Interface edits in a nanobody designed against a ribbon-helix-helix protein

The target was a ribbon-helix-helix domain-containing protein from Alphaproteobacteria.

Target sequence: MLNLDDAKLEKHSVTIAGHRTSISLEKGFWRHLRRLAKEQDLSMNELVRLIDEARTGSLSGALRAFVLQSLEKAQ

Starting nanobody (VHH), numbered sequentially along the chain: EVQLVESGGGLVQPGGSLTLSCAASGSTRKFFVMAWYRQAPGKKRELVAEIEIIGSTDYMDSVKGRFTISRDNAKNSVYLQMNSLRAEDTAVYYCAAQYLSDEPPSFPHWGQGTLVTVSS

Here is the predicted structure of the unmutated complex.
Amino acid sequence: MLNLDDAKLEKHSVTIAGHRTSISLEKGFWRHLRRLAKEQDLSMNELVRLIDEARTGSLSGALRAFVLQSLEKAQ
Amino acid sequence: EVQLVESGGGLVQPGGSLTLSCAASGSTRKFFVMAWYRQAPGKKRELVAEIEIIGSTDYMDSVKGRFTISRDNAKNSVYLQMNSLRAEDTAVYYCAAQYLSDEPPSFPHWGQGTLVTVSS
């Protein structure tokens, strides 16, 4: 069943290397980012910073790709 | 252009230990996944262990409990602690890495290898 509530865009502020940044992602992606951060004992800021250091495109695109790849690996 | 350089290989007796290191140079961007592969003479190259930027690890079955992969994201470096070494662990060990944009399971970046010989 499609959960349309997960498609709602949410804007969250994070701090990367001392700079505040606003990131807009769908609610479902925020839920998985929180889960993945907890699994590795990371704050959201730390998780986002690590992905920011690894990206080649937009930060929001990299975060979505990270979540997708993590879900695919777990399945 | 990024370069991966392995070190720490050598000759060791069965039951011994070695630590392999791999350092990246030529890039400030961090790798998303870093891994160790090995290739014994006449065998196919096989994945030994991998570690994601957030710390998640995976190991081949035959090395679980004996080998530990770790990484230092600040140095863009990966390590393999090898304990309880066996003759079948004899191989050339390669460091491999991929950026988040690279297609899994592809590793486009490789080191030249470091030889580990386990012999009595």

All structures and binding outcomes described here were computed predictions, and none was measured.

(1) When E52L/S101T was introduced into the starting nanobody, predicted binding improved. In CDR2, Glu52 had formed a salt bridge with target Lys73, whereas Leu52 made no lasting contact. In CDR3, Ser101 had rested against target Thr56, and Thr101 only grazed target Thr56 and Ala65. Its neighbor Leu100, however, gained packing against target Ile51 and Ala54 and a backbone hydrogen bond with the latter. The branched threonine may have steadied the loop, although neither edit was tested alone. This design became the template, the best so far and the basis for further edits.

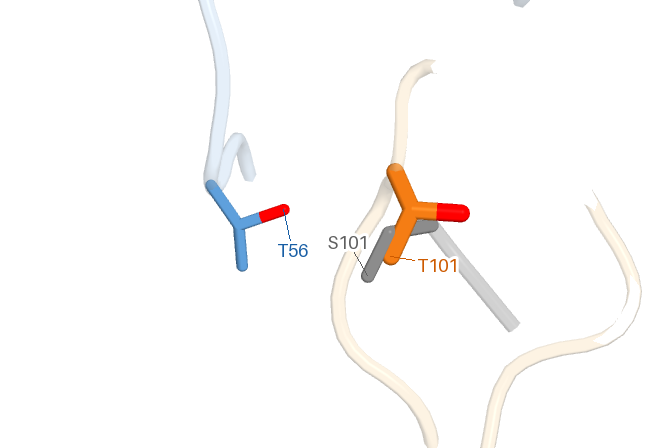
S101T beside target Thr56, with the old side chain in gray, the new one in orange and the target in blue. The close-ups each come from a single predicted structure, whose polar contacts are dashed; the description keeps to bonds found in a majority of the models.

(2) In simulations of the complex, the G55R design bound far less favorably than the template. Gly55 of CDR2 had lightly touched target Gln40, and with arginine in its place the nanobody could not be positioned reliably. Glycine fits tight spaces and adopts backbone angles that strain other residues, and either property may have mattered here. The edit was discarded.

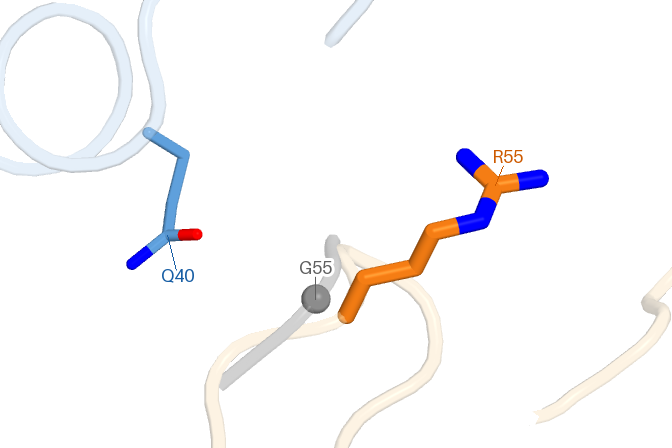
G55R shown with target Gln40.

(3) Binding was modelled for F31W/L52E, which helped relative to the template. In CDR1, Trp31 brushed target Ala54 much as Phe31 had. The restored Glu52 of CDR2 made marginal contact with target Phe66 and Lys73, where leucine had made no steady contact, and binder Arg29 gained packing against target Arg55. A negative charge near the lysine was plausibly useful, but its effect could not be separated from that of the tryptophan. This design became the template, carrying F31W/S101T relative to the start.

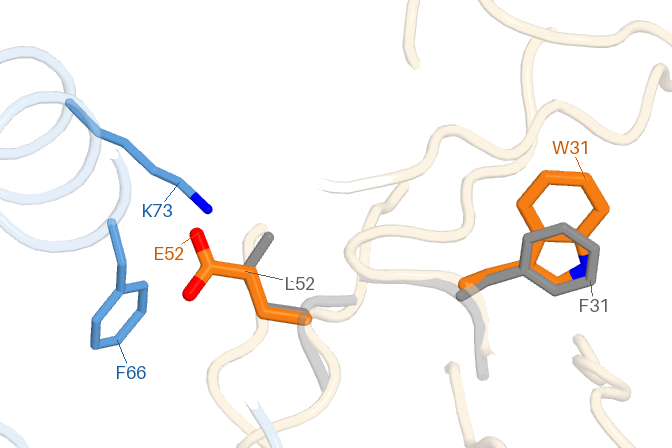
F31W/L52E shown with target Phe66 and Lys73.

(4) Against the updated template, G55R likely lost on predicted binding. The light contact between binder Gly55 and target Gln40 disappeared, and the arginine found no stable partner. The penalty was milder than in design 2, but a loss in both backgrounds suggested that this CDR2 position was poorly suited to a long, charged side chain. The template was retained.

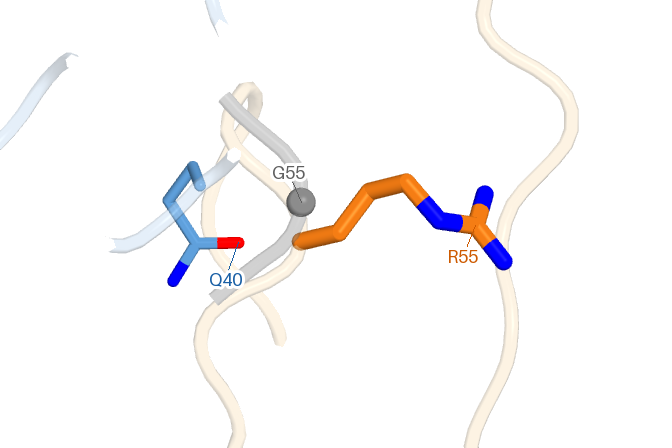
The G55R edit beside target Gln40.

(5) When I53M/T101F was introduced into the template, predicted binding declined sharply. Ile53 of CDR2 had packed against Leu50 on a target helix, while Thr101 of CDR3 had skimmed target Thr56, Ala65 and Gln69. The edited complex was too uncertain for new contacts to be assigned. Flexible methionine may have fitted the leucine less snugly, or the phenyl ring may have crowded CDR3. Neither edit was kept.

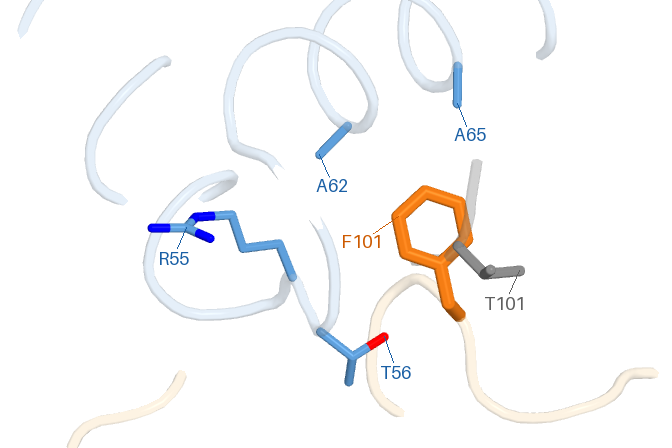
T101F shown with target Arg55, Thr56, Ala62 and Ala65.

(6) In the simulated complex, the I53L/L100Y design bound much less favorably than the template. Leu100 had anchored CDR3 by packing against target Ile51 and Ala62 while its backbone hydrogen-bonded to target Ala54 and Thr56. No dependable binding mode emerged after the edits. Tyrosine's larger, polar-tipped ring may have disturbed this anchor, although the altered branching at binder position 53 could also have spoiled the fit to target Leu50. The template stayed unchanged.

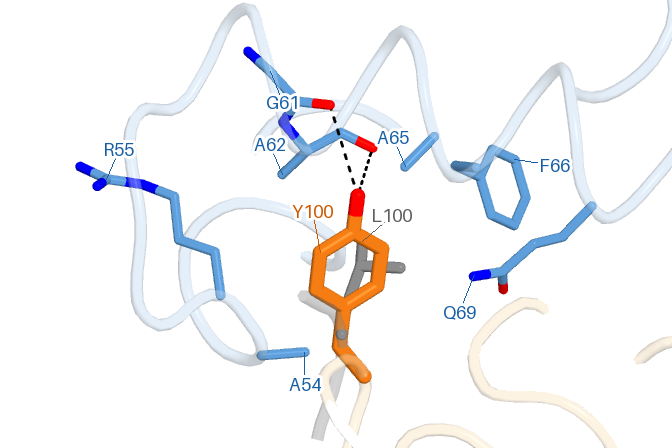
L100Y among target residues including Ala54, Ala62, Ala65, Phe66 and Gln69.

(7) Binding was computed for G55D/S56T, which hurt it severely compared with the template. Gly55 and Ser56 of CDR2 had both made glancing contact with target Gln40, and the edited nanobody had no well-defined placement. Such faint contacts did not account for so large a loss. Removal of the glycine was a plausible cause, given designs 2 and 4, but the threonine could have contributed. Both edits were dropped.

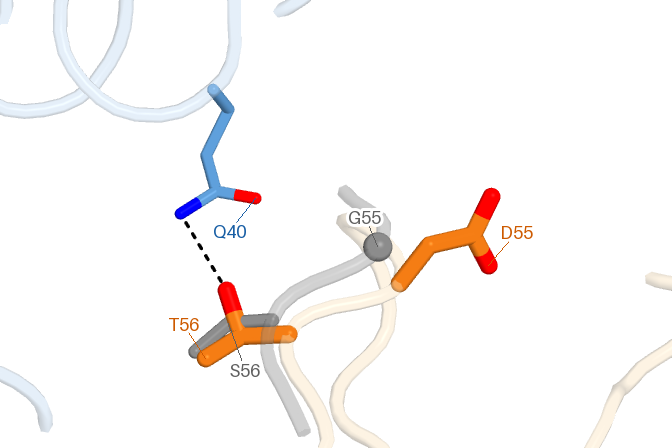
G55D/S56T shown with target Gln40.

(8) Against the template, I53V/G55Q was predicted to lose on binding by a wide margin. The contacts of binder Ile53 with target Leu50 and binder Gly55 with target Gln40 gave way to an uncertain arrangement. Valine is one carbon smaller than isoleucine and may have reached the helix less well, while glutamine again added a side chain where glycine had none. The two effects were not separated, and the template was kept.

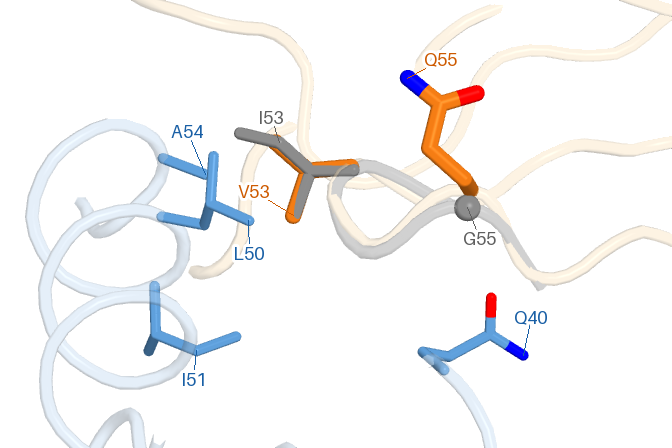
I53V/G55Q laid onto the earlier design's pose, with target Gln40, Leu50, Ile51 and Ala54.

(9) When R29Y was introduced into the template, modelled binding fell steeply. Arg29 of CDR1 had lain against target Arg55, in a loop, and hydrogen-bonded to its backbone. The tyrosine design could not be placed with confidence. Arginine's long, flexible chain ends in several hydrogen-bond donors well suited to a backbone carbonyl, and a rigid phenol probably could not reproduce that geometry. Arg29 was retained.

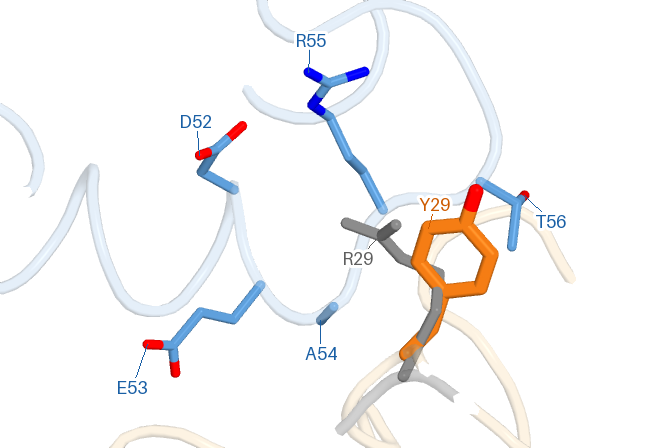
R29Y shown with target residues Asp52 through Thr56.

(10) In simulations, the K30P/Y99F design bound far less favorably than the template. In CDR1, Pro30 still packed against target Glu53 but lacked the backbone hydrogen bond that Lys30 had made with it, consistent with proline having no amide hydrogen. In CDR3, Phe99 did not maintain the contact of Tyr99 with target Thr56. The losses extended further: binder Arg29 no longer packed against target Arg55, and Leu100 lost its backbone pairing with target Ala54 and Thr56. Together the edits appeared to loosen both loops, and neither was carried forward.

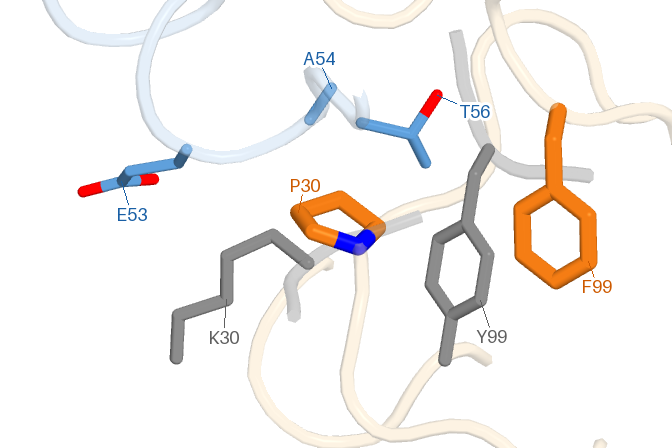
K30P/Y99F shown with target Glu53, Ala54 and Thr56.

(11) Predicted binding was evaluated for K30P/S56R, which weakened it relative to the template. Binder Pro30 again kept the packing against target Glu53 without the backbone hydrogen bond. In CDR2, where Ser56 had only grazed target Gln40, Arg56 bonded to that residue through its backbone and both packed against and hydrogen-bonded to target Ser70. It also brought a positive charge close to target Arg35. Elsewhere, binder Arg29, Tyr99 and Leu100 lost packing against target Arg55, Thr56 and Ile51, respectively. These costs apparently outweighed the new bonds, and the template stood.

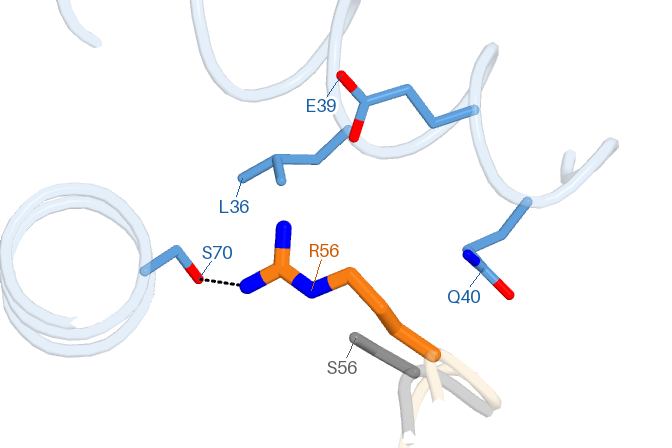
S56R shown with target Leu36, Glu39, Gln40 and Ser70.

(12) Against the template, T101K was expected to lose heavily on binding. Thr101 of CDR3 had made only light contact with target Thr56, Ala65 and Gln69, yet the lysine design yielded no trustworthy complex. Together with the phenylalanine in design 5, this suggested that the position had room only for a small side chain, although lysine's charge may have added to the penalty. Thr101 was kept.

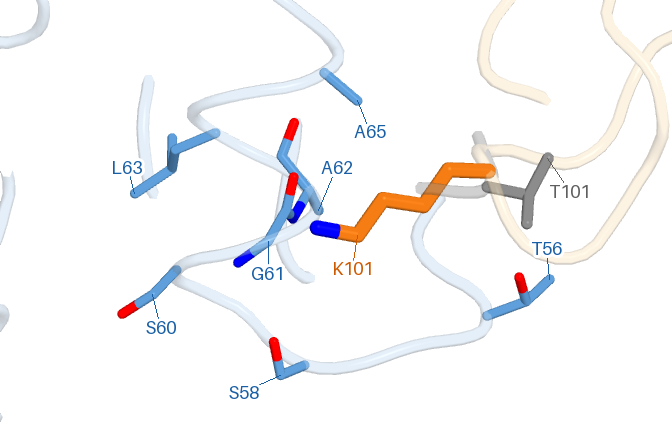
T101K laid onto the earlier design's pose, with target residues including Thr56, Ser58, Gly61, Ala62 and Ala65.

(13) When P104G was introduced into the template, predicted binding improved greatly. Pro104 of CDR3 had made no persistent contact, and Gly104 merely brushed target Ala65, so the main changes lay elsewhere. Binder Asp102 gained a hydrogen bond to the backbone of target Ser58, and binder Phe32 and Pro105 both came to rest against target Gln69. Leu100 gave up one hydrogen bond to target Thr56 but kept its backbone pairing. Exchanging rigid proline for flexible glycine probably let CDR3 settle more closely onto the target. This design became the template.

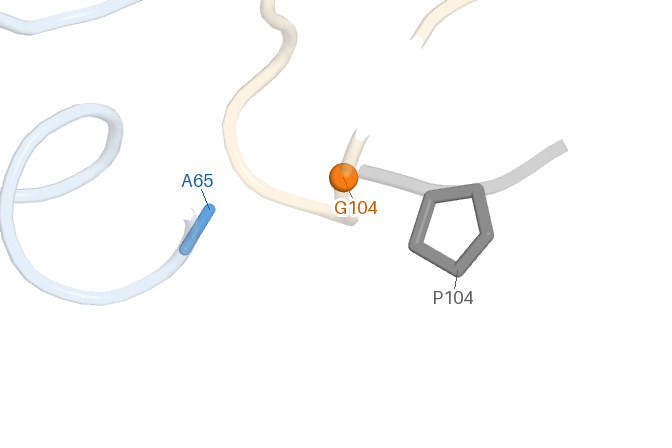
P104G beside target Ala65, with the old binder laid onto the new pose.

(14) In the modelled complex, the E52Y/L100Y design bound far less favorably than the template. In CDR2, Tyr52 hydrogen-bonded to target Gln69 and Lys73 but lacked the salt bridge of Glu52, although binder Asp58 now paired with that lysine. In CDR3, Tyr100 kept the backbone pairing and added hydrogen bonds to target Thr56, Ala65, Phe66 and Gln69, but lost leucine's packing against target Ile51. Binder Asp102 also ceased to pack against target Gly61. The contacts alone did not explain the size of the loss, which may have reflected the cost of burying a hydroxyl in a largely nonpolar site. Neither edit was adopted.

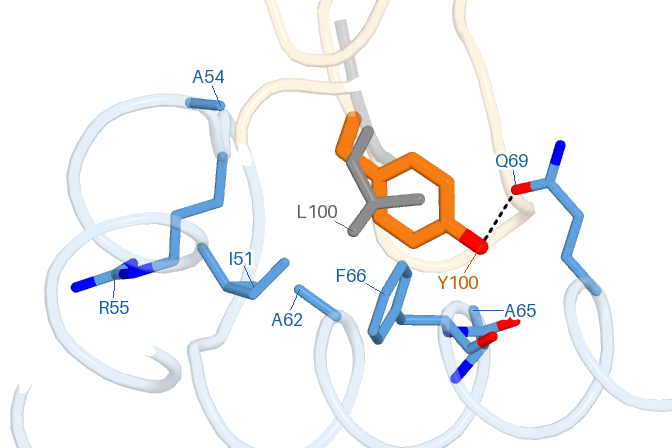
L100Y among target residues including Ile51, Ala62, Ala65, Phe66 and Gln69.

(15) Binding was computed for L100P, which left it far weaker than that of the template. Leu100 of CDR3 had packed against target Ile51, Ala62 and Phe66 and paired with the backbone of target Ala54 and Thr56. With proline, no reliable orientation was found. Proline cannot donate a backbone hydrogen bond and has less reach than leucine, so it may have compromised both roles at once. The edit was rejected.

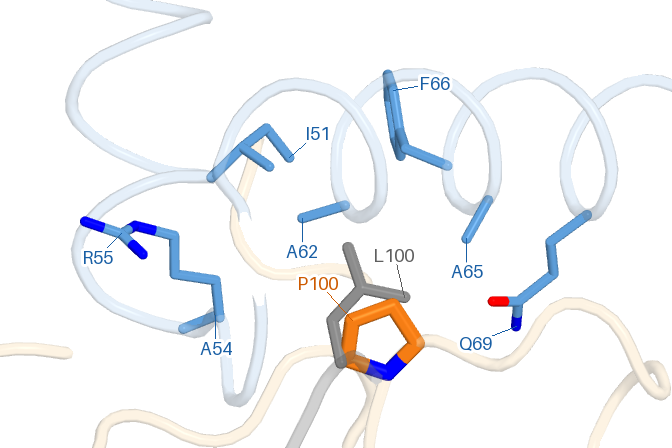
L100P among target residues including Ile51, Ala54, Ala62 and Phe66.

(16) Against the template, F32V likely lost on modelled binding. Phe32 of CDR1 had spanned target Ile51, Phe66 and Gln69, whereas Val32 reached only Phe66. Binder Arg29 shifted its packing from target Arg55 to Ala54, and the backbone of binder Ser56 gained a hydrogen bond to target Gln40. Valine preserved the nonpolar character but was apparently too small to bridge the two target helices. Phe32 was retained.

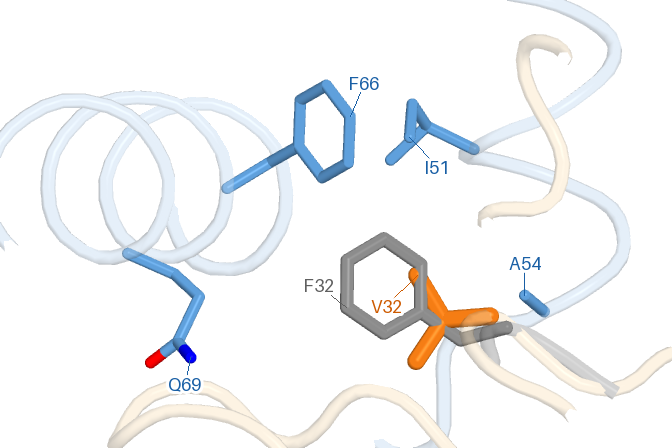
F32V shown with target Ile51, Ala54, Phe66 and Gln69.

Design 13 ranked best overall. It differed from the start by F31W/S101T/P104G, had a confidently modelled interface and was predicted to bind far better than the starting nanobody.

Final sequence: EVQLVESGGGLVQPGGSLTLSCAASGSTRKWFVMAWYRQAPGKKRELVAEIEIIGSTDYMDSVKGRFTISRDNAKNSVYLQMNSLRAEDTAVYYCAAQYLTDEGPSFPHWGQGTLVTVSS

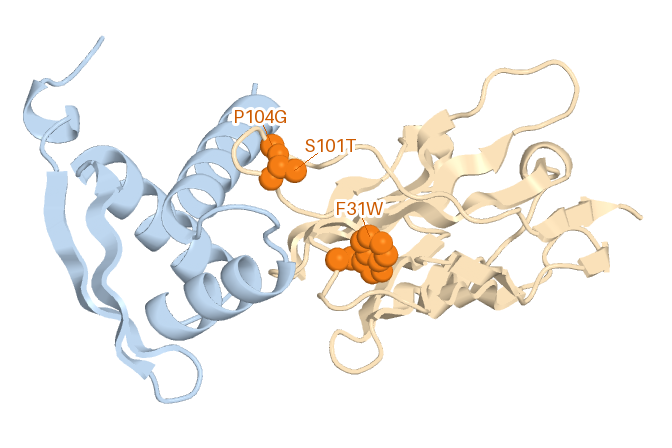
The whole final complex, with the target in pale blue, the binder in pale orange and the side chains that differ from the start as orange spheres.

Overall, the predictions favored a binder that covered the target's helices with well-fitted nonpolar side chains. Leu100 and the aromatic Phe32 shared the patch around target Ile51 and Phe66, Ile53 met target Leu50, and the unedited Ile54 lay against target Gln40, Leu42 and Phe66. The target backbone from Glu53 to Ser58 was held by hydrogen bonds from the Arg29 and Asp102 side chains and the Lys30 and Leu100 backbones, with Tyr99 packed alongside. The binder's acidic Glu50 and Glu52 complemented target Lys73.

The predictions also favored small residues next to these anchors: glycine at binder positions 55 and 104, and a compact side chain such as threonine at 101. They disfavored replacing Gly55, shrinking Phe32, and placing tyrosine at 29, proline at 100 or lysine at 101. Proline at 30, tyrosine at 100 and substitutes for Ile53 also fared poorly, although each was examined only together with another edit. Additional hydrogen bonds did not improve predicted binding in designs that gave up the nonpolar packing against target Ile51.